Side-chain swaps in an antibody Fv designed against a DUF4426 domain-containing protein

The target is a DUF4426 domain-containing protein from Betaproteobacteria: MPRLISRSLALLALFALATSAPAAGNLAPQTSSQSSVTVKVTPQSLAGAEWAFELVFDTHTQDLKDEPLNSAVLVVDGGAPSAATDWKGDAPGGHHRKGVLRFKAPPGSAANVELRLKRPAESAPRVFRWQLR

The starting Fv, with its heavy and light chains each numbered sequentially, is: VH: EVQLQESGAELMKPGASVKISCKATGYDYKNLSIEWIKQRPGHSLEWIGEIVIFANIIYYNEKVKGKVTFTADASSNTAYMQLSSLTSEDSAVYYCARTYRGRTYWGQGTTLTVSS VL: DIELTQSPATLSVTPGDSVSLSCRASQSAGNSVHWYQQKSHESPRLLIKYASKLISGIPSRFSGSGSGTDFTLSINSVETEDFGVYFCQQSEAFPLTFGGGTKLDIK

Predicted starting complex, target first:
Amino acid sequence: MPRLISRSLALLALFALATSAPAAGNLAPQTSSQSSVTVKVTPQSLAGAEWAFELVFDTHTQDLKDEPLNSAVLVVDGGAPSAATDWKGDAPGGHHRKGVLRFKAPPGSAANVELRLKRPAESAPRVFRWQLR
Amino acid sequence: EVQLQESGAELMKPGASVKISCKATGYDYKNLSIEWIKQRPGHSLEWIGEIVIFANIIYYNEKVKGKVTFTADASSNTAYMQLSSLTSEDSAVYYCARTYRGRTYWGQGTTLTVSS
Amino acid sequence: DIELTQSPATLSVTPGDSVSLSCRASQSAGNSVHWYQQKSHESPRLLIKYASKLISGIPSRFSGSGSGTDFTLSINSVETEDFGVYFCQQSEAFPLTFGGGTKLDIK
């Protein structure tokens, strides 16, 4: 049941909200574009002992020196932030970087998933969210 | 059970600096995170920021940048907030807070009075 | 910043009355609005997270609803221990922000 979003609507779930929430888009990529840097985060699988997120950074103007292992946290259902356990991706530098960031799966089921990424020189973190139920 | 113990009340002069502590006790937490909140008399709660201690990741409210510095000692599960260049607008109760297993725990508050 | 406007500022009621407290966000906060109670001389206490999820140990007379920009905390049959100030808080966007509070007073 949790993964079944009304196949018939898709839709509208624009404010469905809340209530409780949507299936096919549950793991849809989330994108943040600001300060001339676009970051796209795609959950790979949120099942099993580790959760994995693909990160893609793109810019025309900056040298991408992010260290995702040390600058990202996961928050599930408003719980305590947890640190990433692993990063496998492109080395710091350049205008395009891609990799996979991993976290230990939280215990129990999850409804609200939030990944925060603090980019160098940005005052607020970029925040990426998924509602899984 | 988790408890947050803040340092005691402070009476300070304008222009000084003060450091408030928040010690977490209870289970040993590998991913301790502490939020700081200000409450002036007659005003609402103001979020100052958060420190994720074991990752050394810090979020500040932009409105307090330059006023506030977060530090921590992970071995003692203690977070610190230093306020600099104190003015009467810094007079408030300062809370630390933490979320664990779906519950939010608040320290008892540290009253700071800045008197000219 | 997302500003939260709470109304009314003060609500005077008799124990046993049912009440609703409003929190309006200046832009969408999704479901990332949480409710706190603060009694005189105490630290705040979390009642509701994510608009409608009651925190374990909070009496079932408290409930929350809403999404987007309009959120409501309801207290069914107010008890004397419920008097105090209620704040909403959003975690949709940094910086996190609180509403101005609604004071629930005895009539």

All structures and outcomes described here are computed predictions, and none has been checked by experiment.

Candidate 1 carries heavy S33W in CDR-H1 and scores far below the starting design, which remains the parent sequence. Heavy Ser33 rests against target Pro81, whereas the tryptophan variant cannot be placed reliably on the target. An indole ring is probably too large for the space beside the proline.

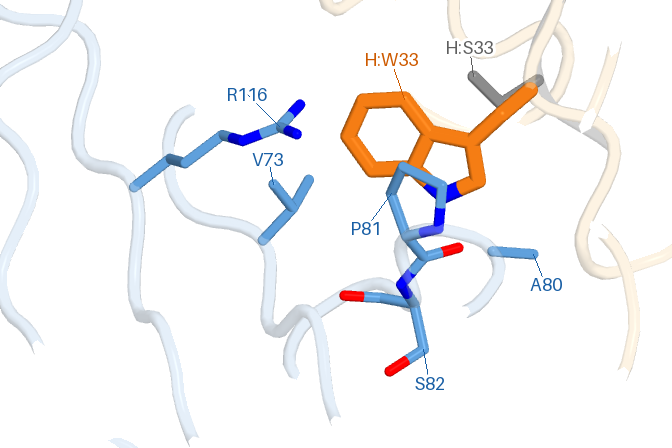
Heavy S33W overlaid on the parent pose near target Pro81, Ser82 and Arg116, with the old side chain gray, the new one orange and target residues blue. Dashes in these pictures mark polar contacts in a single prediction; the description keeps to bonds found in a majority of the models.

Candidate 2, the framework swap light K49M, scores below the parent sequence. Light Lys49 donates a hydrogen bond to the backbone of target Asp77. Methionine has a similar reach but no amino group and only grazes target Asp77 and Gly78, so the missing bond is the likely cost.

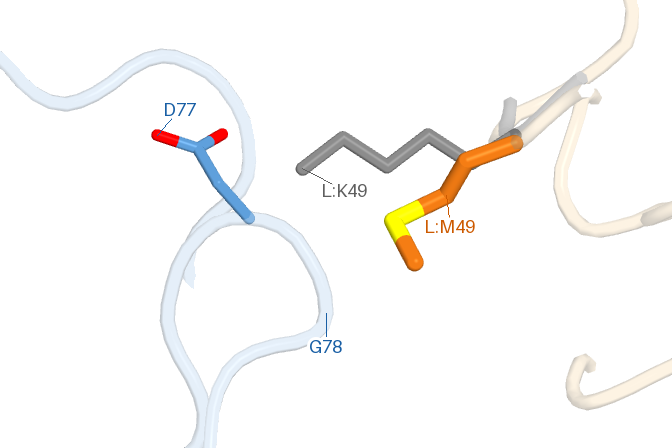
Light K49M beside target Asp77 and Gly78.

With light Y50L in CDR-L2, candidate 3 also scores below the parent sequence. The tyrosine lies against target Asp77, Gly78 and Asn112 and hydrogen-bonds to the Gly78 backbone. Leucine loses that bond and makes only faint contact, suggesting that this loop prefers a broad ring with a polar tip.

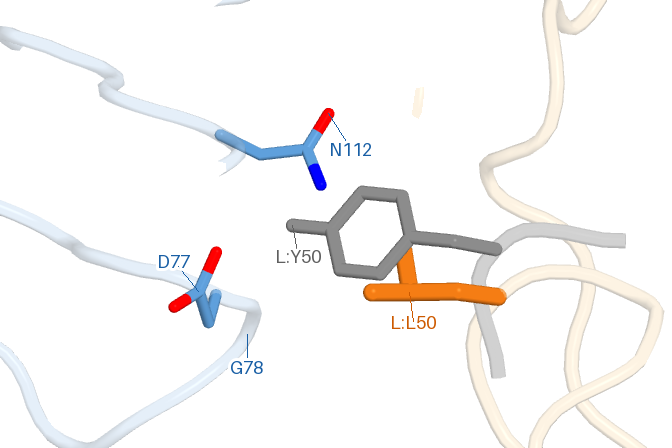
Light Y50L beside target Asp77, Gly78 and Asn112.

Candidate 4 combines light Y50R with light E92S in CDR-L3 and scores far below the parent sequence. The swaps remove both the tyrosine ring and the salt bridge from light Glu92 to target Arg129, and no dependable binding mode emerges. Their separate contributions are unknown.

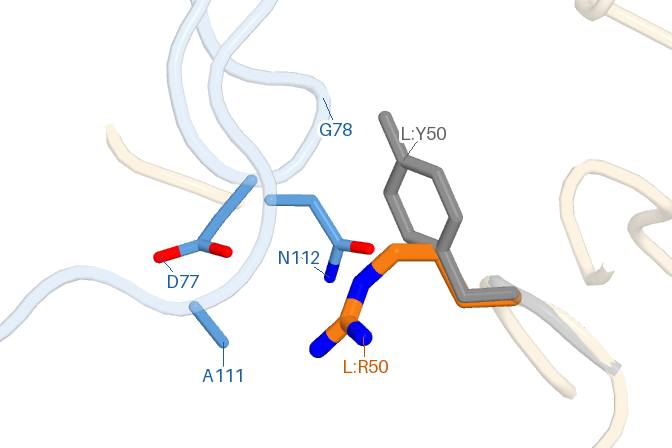
Light Y50R overlaid on the parent pose near target Asp77, Gly78, Ala111 and Asn112.

Candidate 5 introduces light S32V in CDR-L1 and scores above the parent sequence. Serine hardly reaches target Arg129, while valine packs against it, plausibly because its methyl groups offer more surface to the long arginine side chain. Elsewhere, heavy Phe54 gains contact with target Pro81 and Ser82, and heavy Glu62 loses its hydrogen bond to target Ser123, so the benefit may not be wholly local. The swap is carried forward.

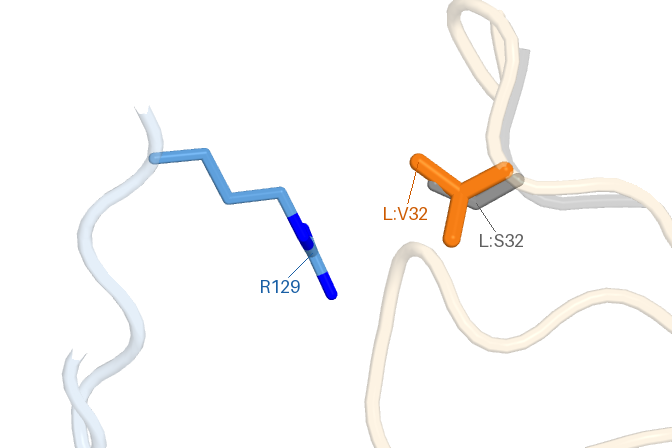
Light S32V beside target Arg129.

Heavy T99A in CDR-H3 and light E92Q together make candidate 6, which scores above the parent sequence. Alanine sits against target Gly79 as threonine did. Glutamine keeps the backbone hydrogen bond to target Arg129 and replaces the salt bridge with a side-chain hydrogen bond, so a negative charge appears dispensable here. These similar contacts do not reveal which swap helps, and both are kept.

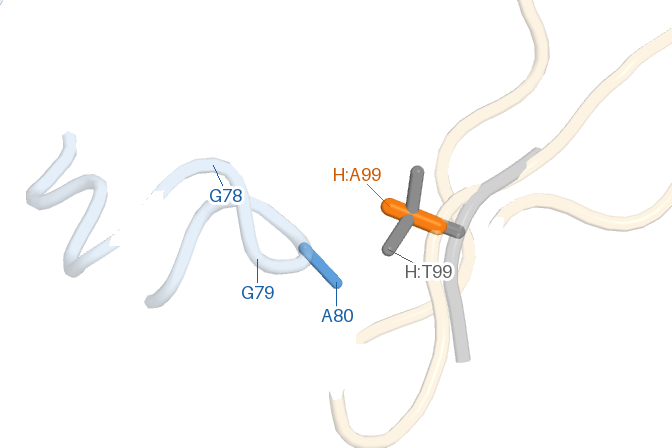
Heavy T99A beside target Gly78, Gly79 and Ala80.

Candidate 7 pairs heavy A99E with light F94Y in CDR-L3, and its score falls far below that of the parent sequence. Before the swaps, heavy Ala99 meets target Gly79, and light Phe94 lies against target Arg116, Pro125 and Val127. Afterward, the position of the Fv is uncertain. A longer, charged side chain could crowd the glycine loop, and a hydroxyl could disturb the ring's packing, but neither effect is isolated.

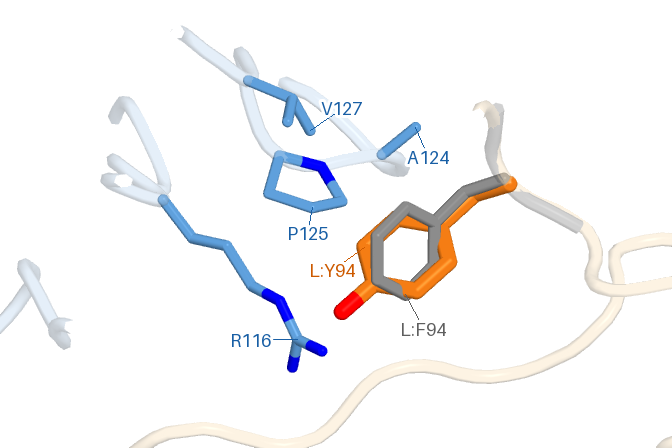
Light F94Y overlaid on the parent pose near target Arg116, Ala124, Pro125 and Val127.

Candidate 8, with heavy S33T alone, scores far below the parent sequence. The serine's contact with target Pro81 gives way to a complex with no well-defined arrangement. Threonine keeps the hydroxyl and adds only a methyl group, so this result, taken with the tryptophan variant, suggests very little spare room at this position.

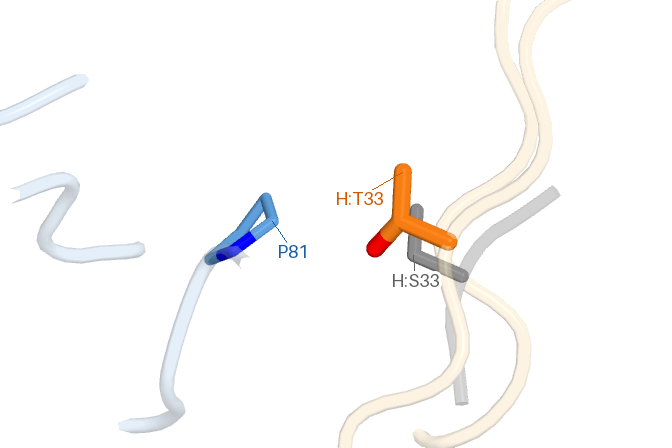
Heavy S33T beside target Pro81.

In candidate 9, heavy Y59L in CDR-H2 accompanies light F94Y, and the pair scores below the parent sequence. Heavy Tyr59 spans target Arg116, Lys118 and Pro125, but leucine meets Ala124 instead, and light Tyr94 retains only the Pro125 contact. The rest of CDR-H2 changes partners too. Heavy Ile57 leaves target Ser71 and heavy Ile58 loses its backbone hydrogen bond to target Lys118, while heavy Phe54, Ala55 and Asn56 gain contacts with target Val73, Ser71 and Asn70, respectively. These gains apparently do not make up for the lost aromatic packing.

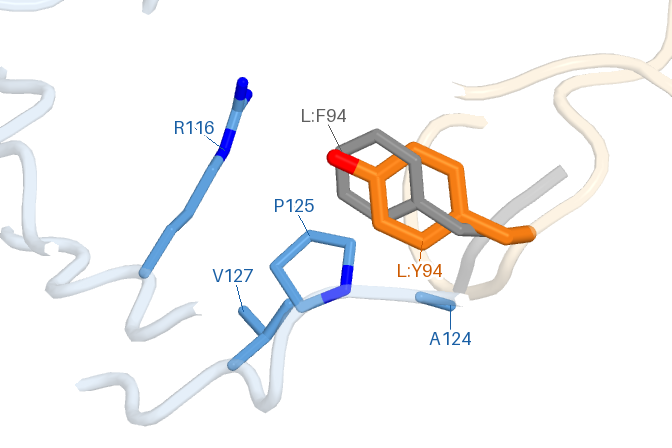
Light F94Y beside target Arg116, Ala124, Pro125 and Val127.

Candidate 10 carries the adjacent swaps heavy I58L and Y59R and scores far below the parent sequence, without a trustworthy docked structure. Heavy Ile58 bonds to target Lys118 through its backbone, which leucine could in principle also do. Arginine, however, replaces a ring lying against target Arg116 and Lys118 with another positive charge. Repulsion and lost packing are plausible causes, although I58L may contribute.

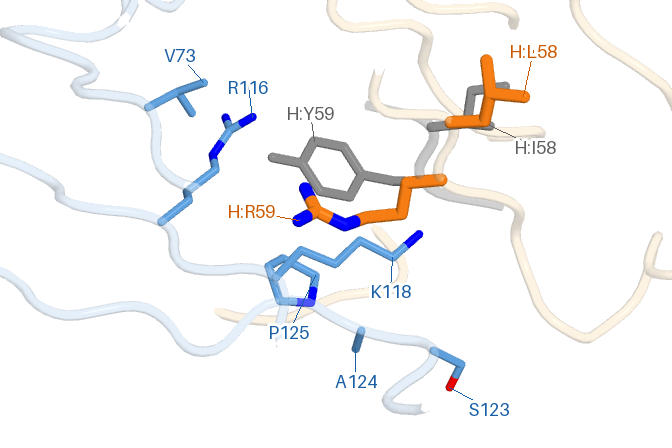
Heavy I58L and Y59R overlaid on the parent pose near target Arg116, Lys118 and Pro125.

Heavy S33R and light K53W, combined in candidate 11, score far below the parent sequence. Light Lys53 in CDR-L2 has no consistent target contact to lose, whereas arginine puts a long side chain where heavy Ser33 meets target Pro81. The complex is too uncertain to show new contacts. Crowding at heavy position 33 would fit the earlier single swaps, though an effect of the tryptophan cannot be excluded.

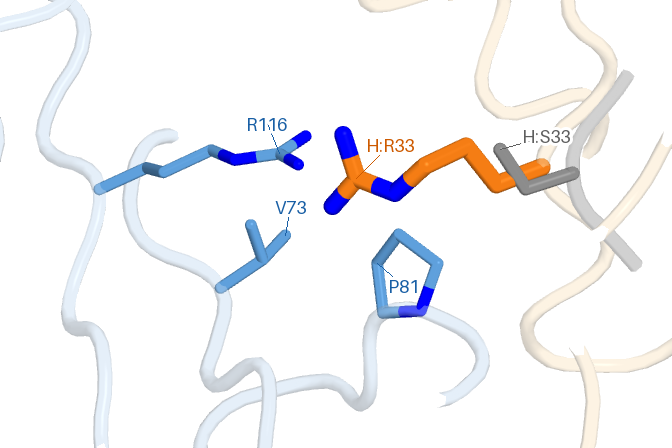
Heavy S33R overlaid on the parent pose near target Val73, Pro81 and Arg116.

Candidate 12 has the single swap heavy Y59A and scores far below the parent sequence. Alanine gives up the tyrosine's packing across target Arg116, Lys118 and Pro125 and merely brushes Ser123 and Pro125. The Fv shifts, with heavy Phe54 and Ile57 moving onto target Val73 and light Phe94 losing target Arg116. The tyrosine therefore seems to help hold both chains in position.

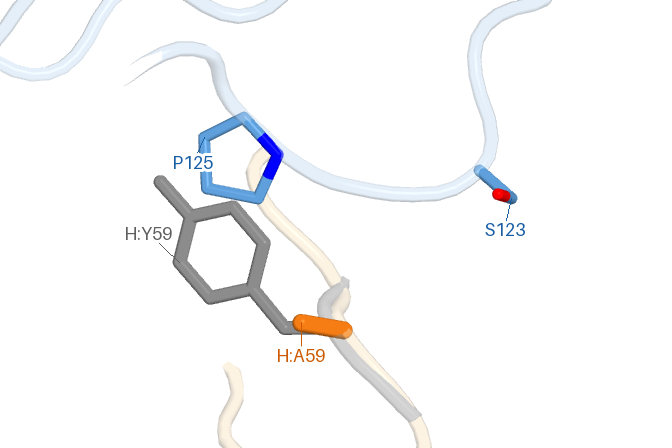
Heavy Y59A near target Ser123 and Pro125, with the parent Fv overlaid on the new pose.

Candidate 13 joins heavy A55K in CDR-H2 to light L96R in CDR-L3 and scores above the parent sequence. Alanine scarcely reaches target Asn70, whereas the longer lysine packs against it and forms a hydrogen bond. Light Leu96 has no regular target contact, and the arginine replacing it sits near target Arg116 and Arg129, where like charges would normally repel. The lysine offers the more obvious explanation, but the swaps are not tested apart, and the arginine may help or simply be tolerated. Both enter the parent sequence.

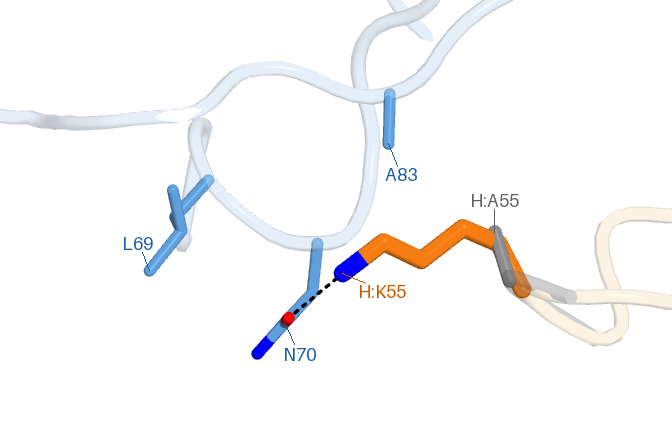
Heavy A55K beside target Leu69, Asn70 and Ala83.

With heavy S33I and K55L, candidate 14 scores far below the parent sequence and has no reliable placement on the target. Leucine cannot reproduce a lysine side chain's hydrogen bond to target Asn70, and isoleucine adds branched bulk where serine meets target Pro81. The threonine result suggests that S33I could be enough to cause the drop, although both swaps may play a part.

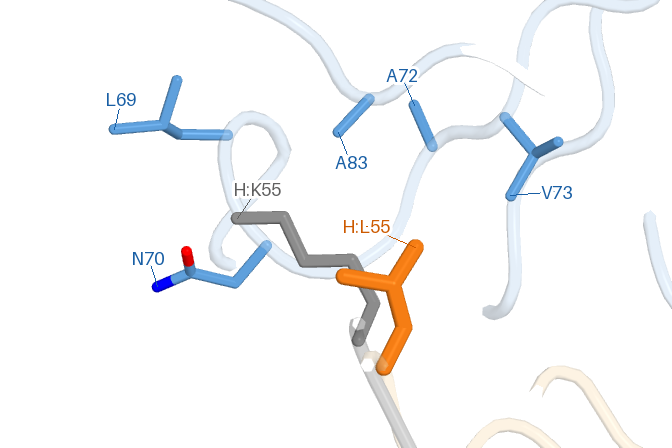
Heavy K55L beside target Leu69, Asn70, Val73 and Ala83.

The best design overall is candidate 13, which carries heavy A55K and T99A with light S32V, E92Q and L96R. It scores far above the starting design, and its interface is predicted with confidence.

Its sequence is: VH: EVQLQESGAELMKPGASVKISCKATGYDYKNLSIEWIKQRPGHSLEWIGEIVIFKNIIYYNEKVKGKVTFTADASSNTAYMQLSSLTSEDSAVYYCARAYRGRTYWGQGTTLTVSS VL: DIELTQSPATLSVTPGDSVSLSCRASQSAGNVVHWYQQKSHESPRLLIKYASKLISGIPSRFSGSGSGTDFTLSINSVETEDFGVYFCQQSQAFPRTFGGGTKLDIK

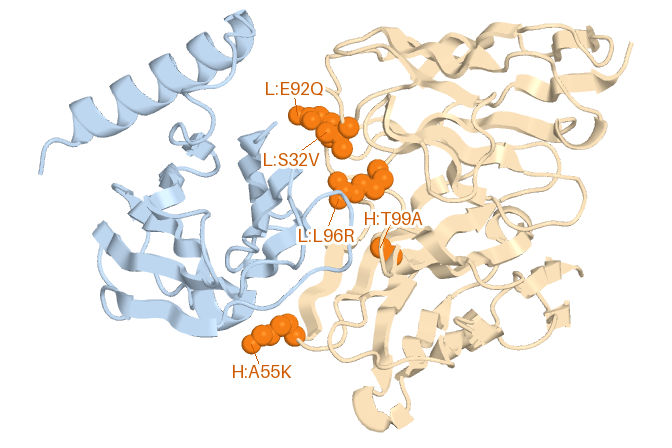
The whole final complex, with the target pale blue, the Fv pale orange and side chains that differ from the start shown as orange spheres.

The predictions favor a binder that lays aromatic rings on this target. Heavy Tyr59 and light Phe94 cover the patch formed by target Arg116, Lys118, Pro125 and Val127, although light Phe94 is only varied alongside other swaps. The same patch receives a backbone hydrogen bond from heavy Ile58 and a salt bridge from heavy Glu50, which is never varied. At target Asp77 and Gly78, the preferred partners are light Lys49 and Tyr50, which both hydrogen-bond to the loop backbone. Small side chains suit heavy position 33, where serine meets target Pro81, and apparently heavy position 99, where alanine meets target Gly79. Target Arg129 is best served by nonpolar packing from light Val32 and hydrogen bonds from light Ser91 and Gln92, while a long hydrogen-bond donor at heavy position 55 reaches target Asn70.

The predictions weigh most clearly against enlarging heavy Ser33, even by a methyl group, removing the ring of heavy Tyr59, and giving light Lys49 or Tyr50 an aliphatic, nonpolar replacement. Glutamate at heavy position 99 and tyrosine at light position 94 also appear best avoided, though that evidence comes only from paired swaps.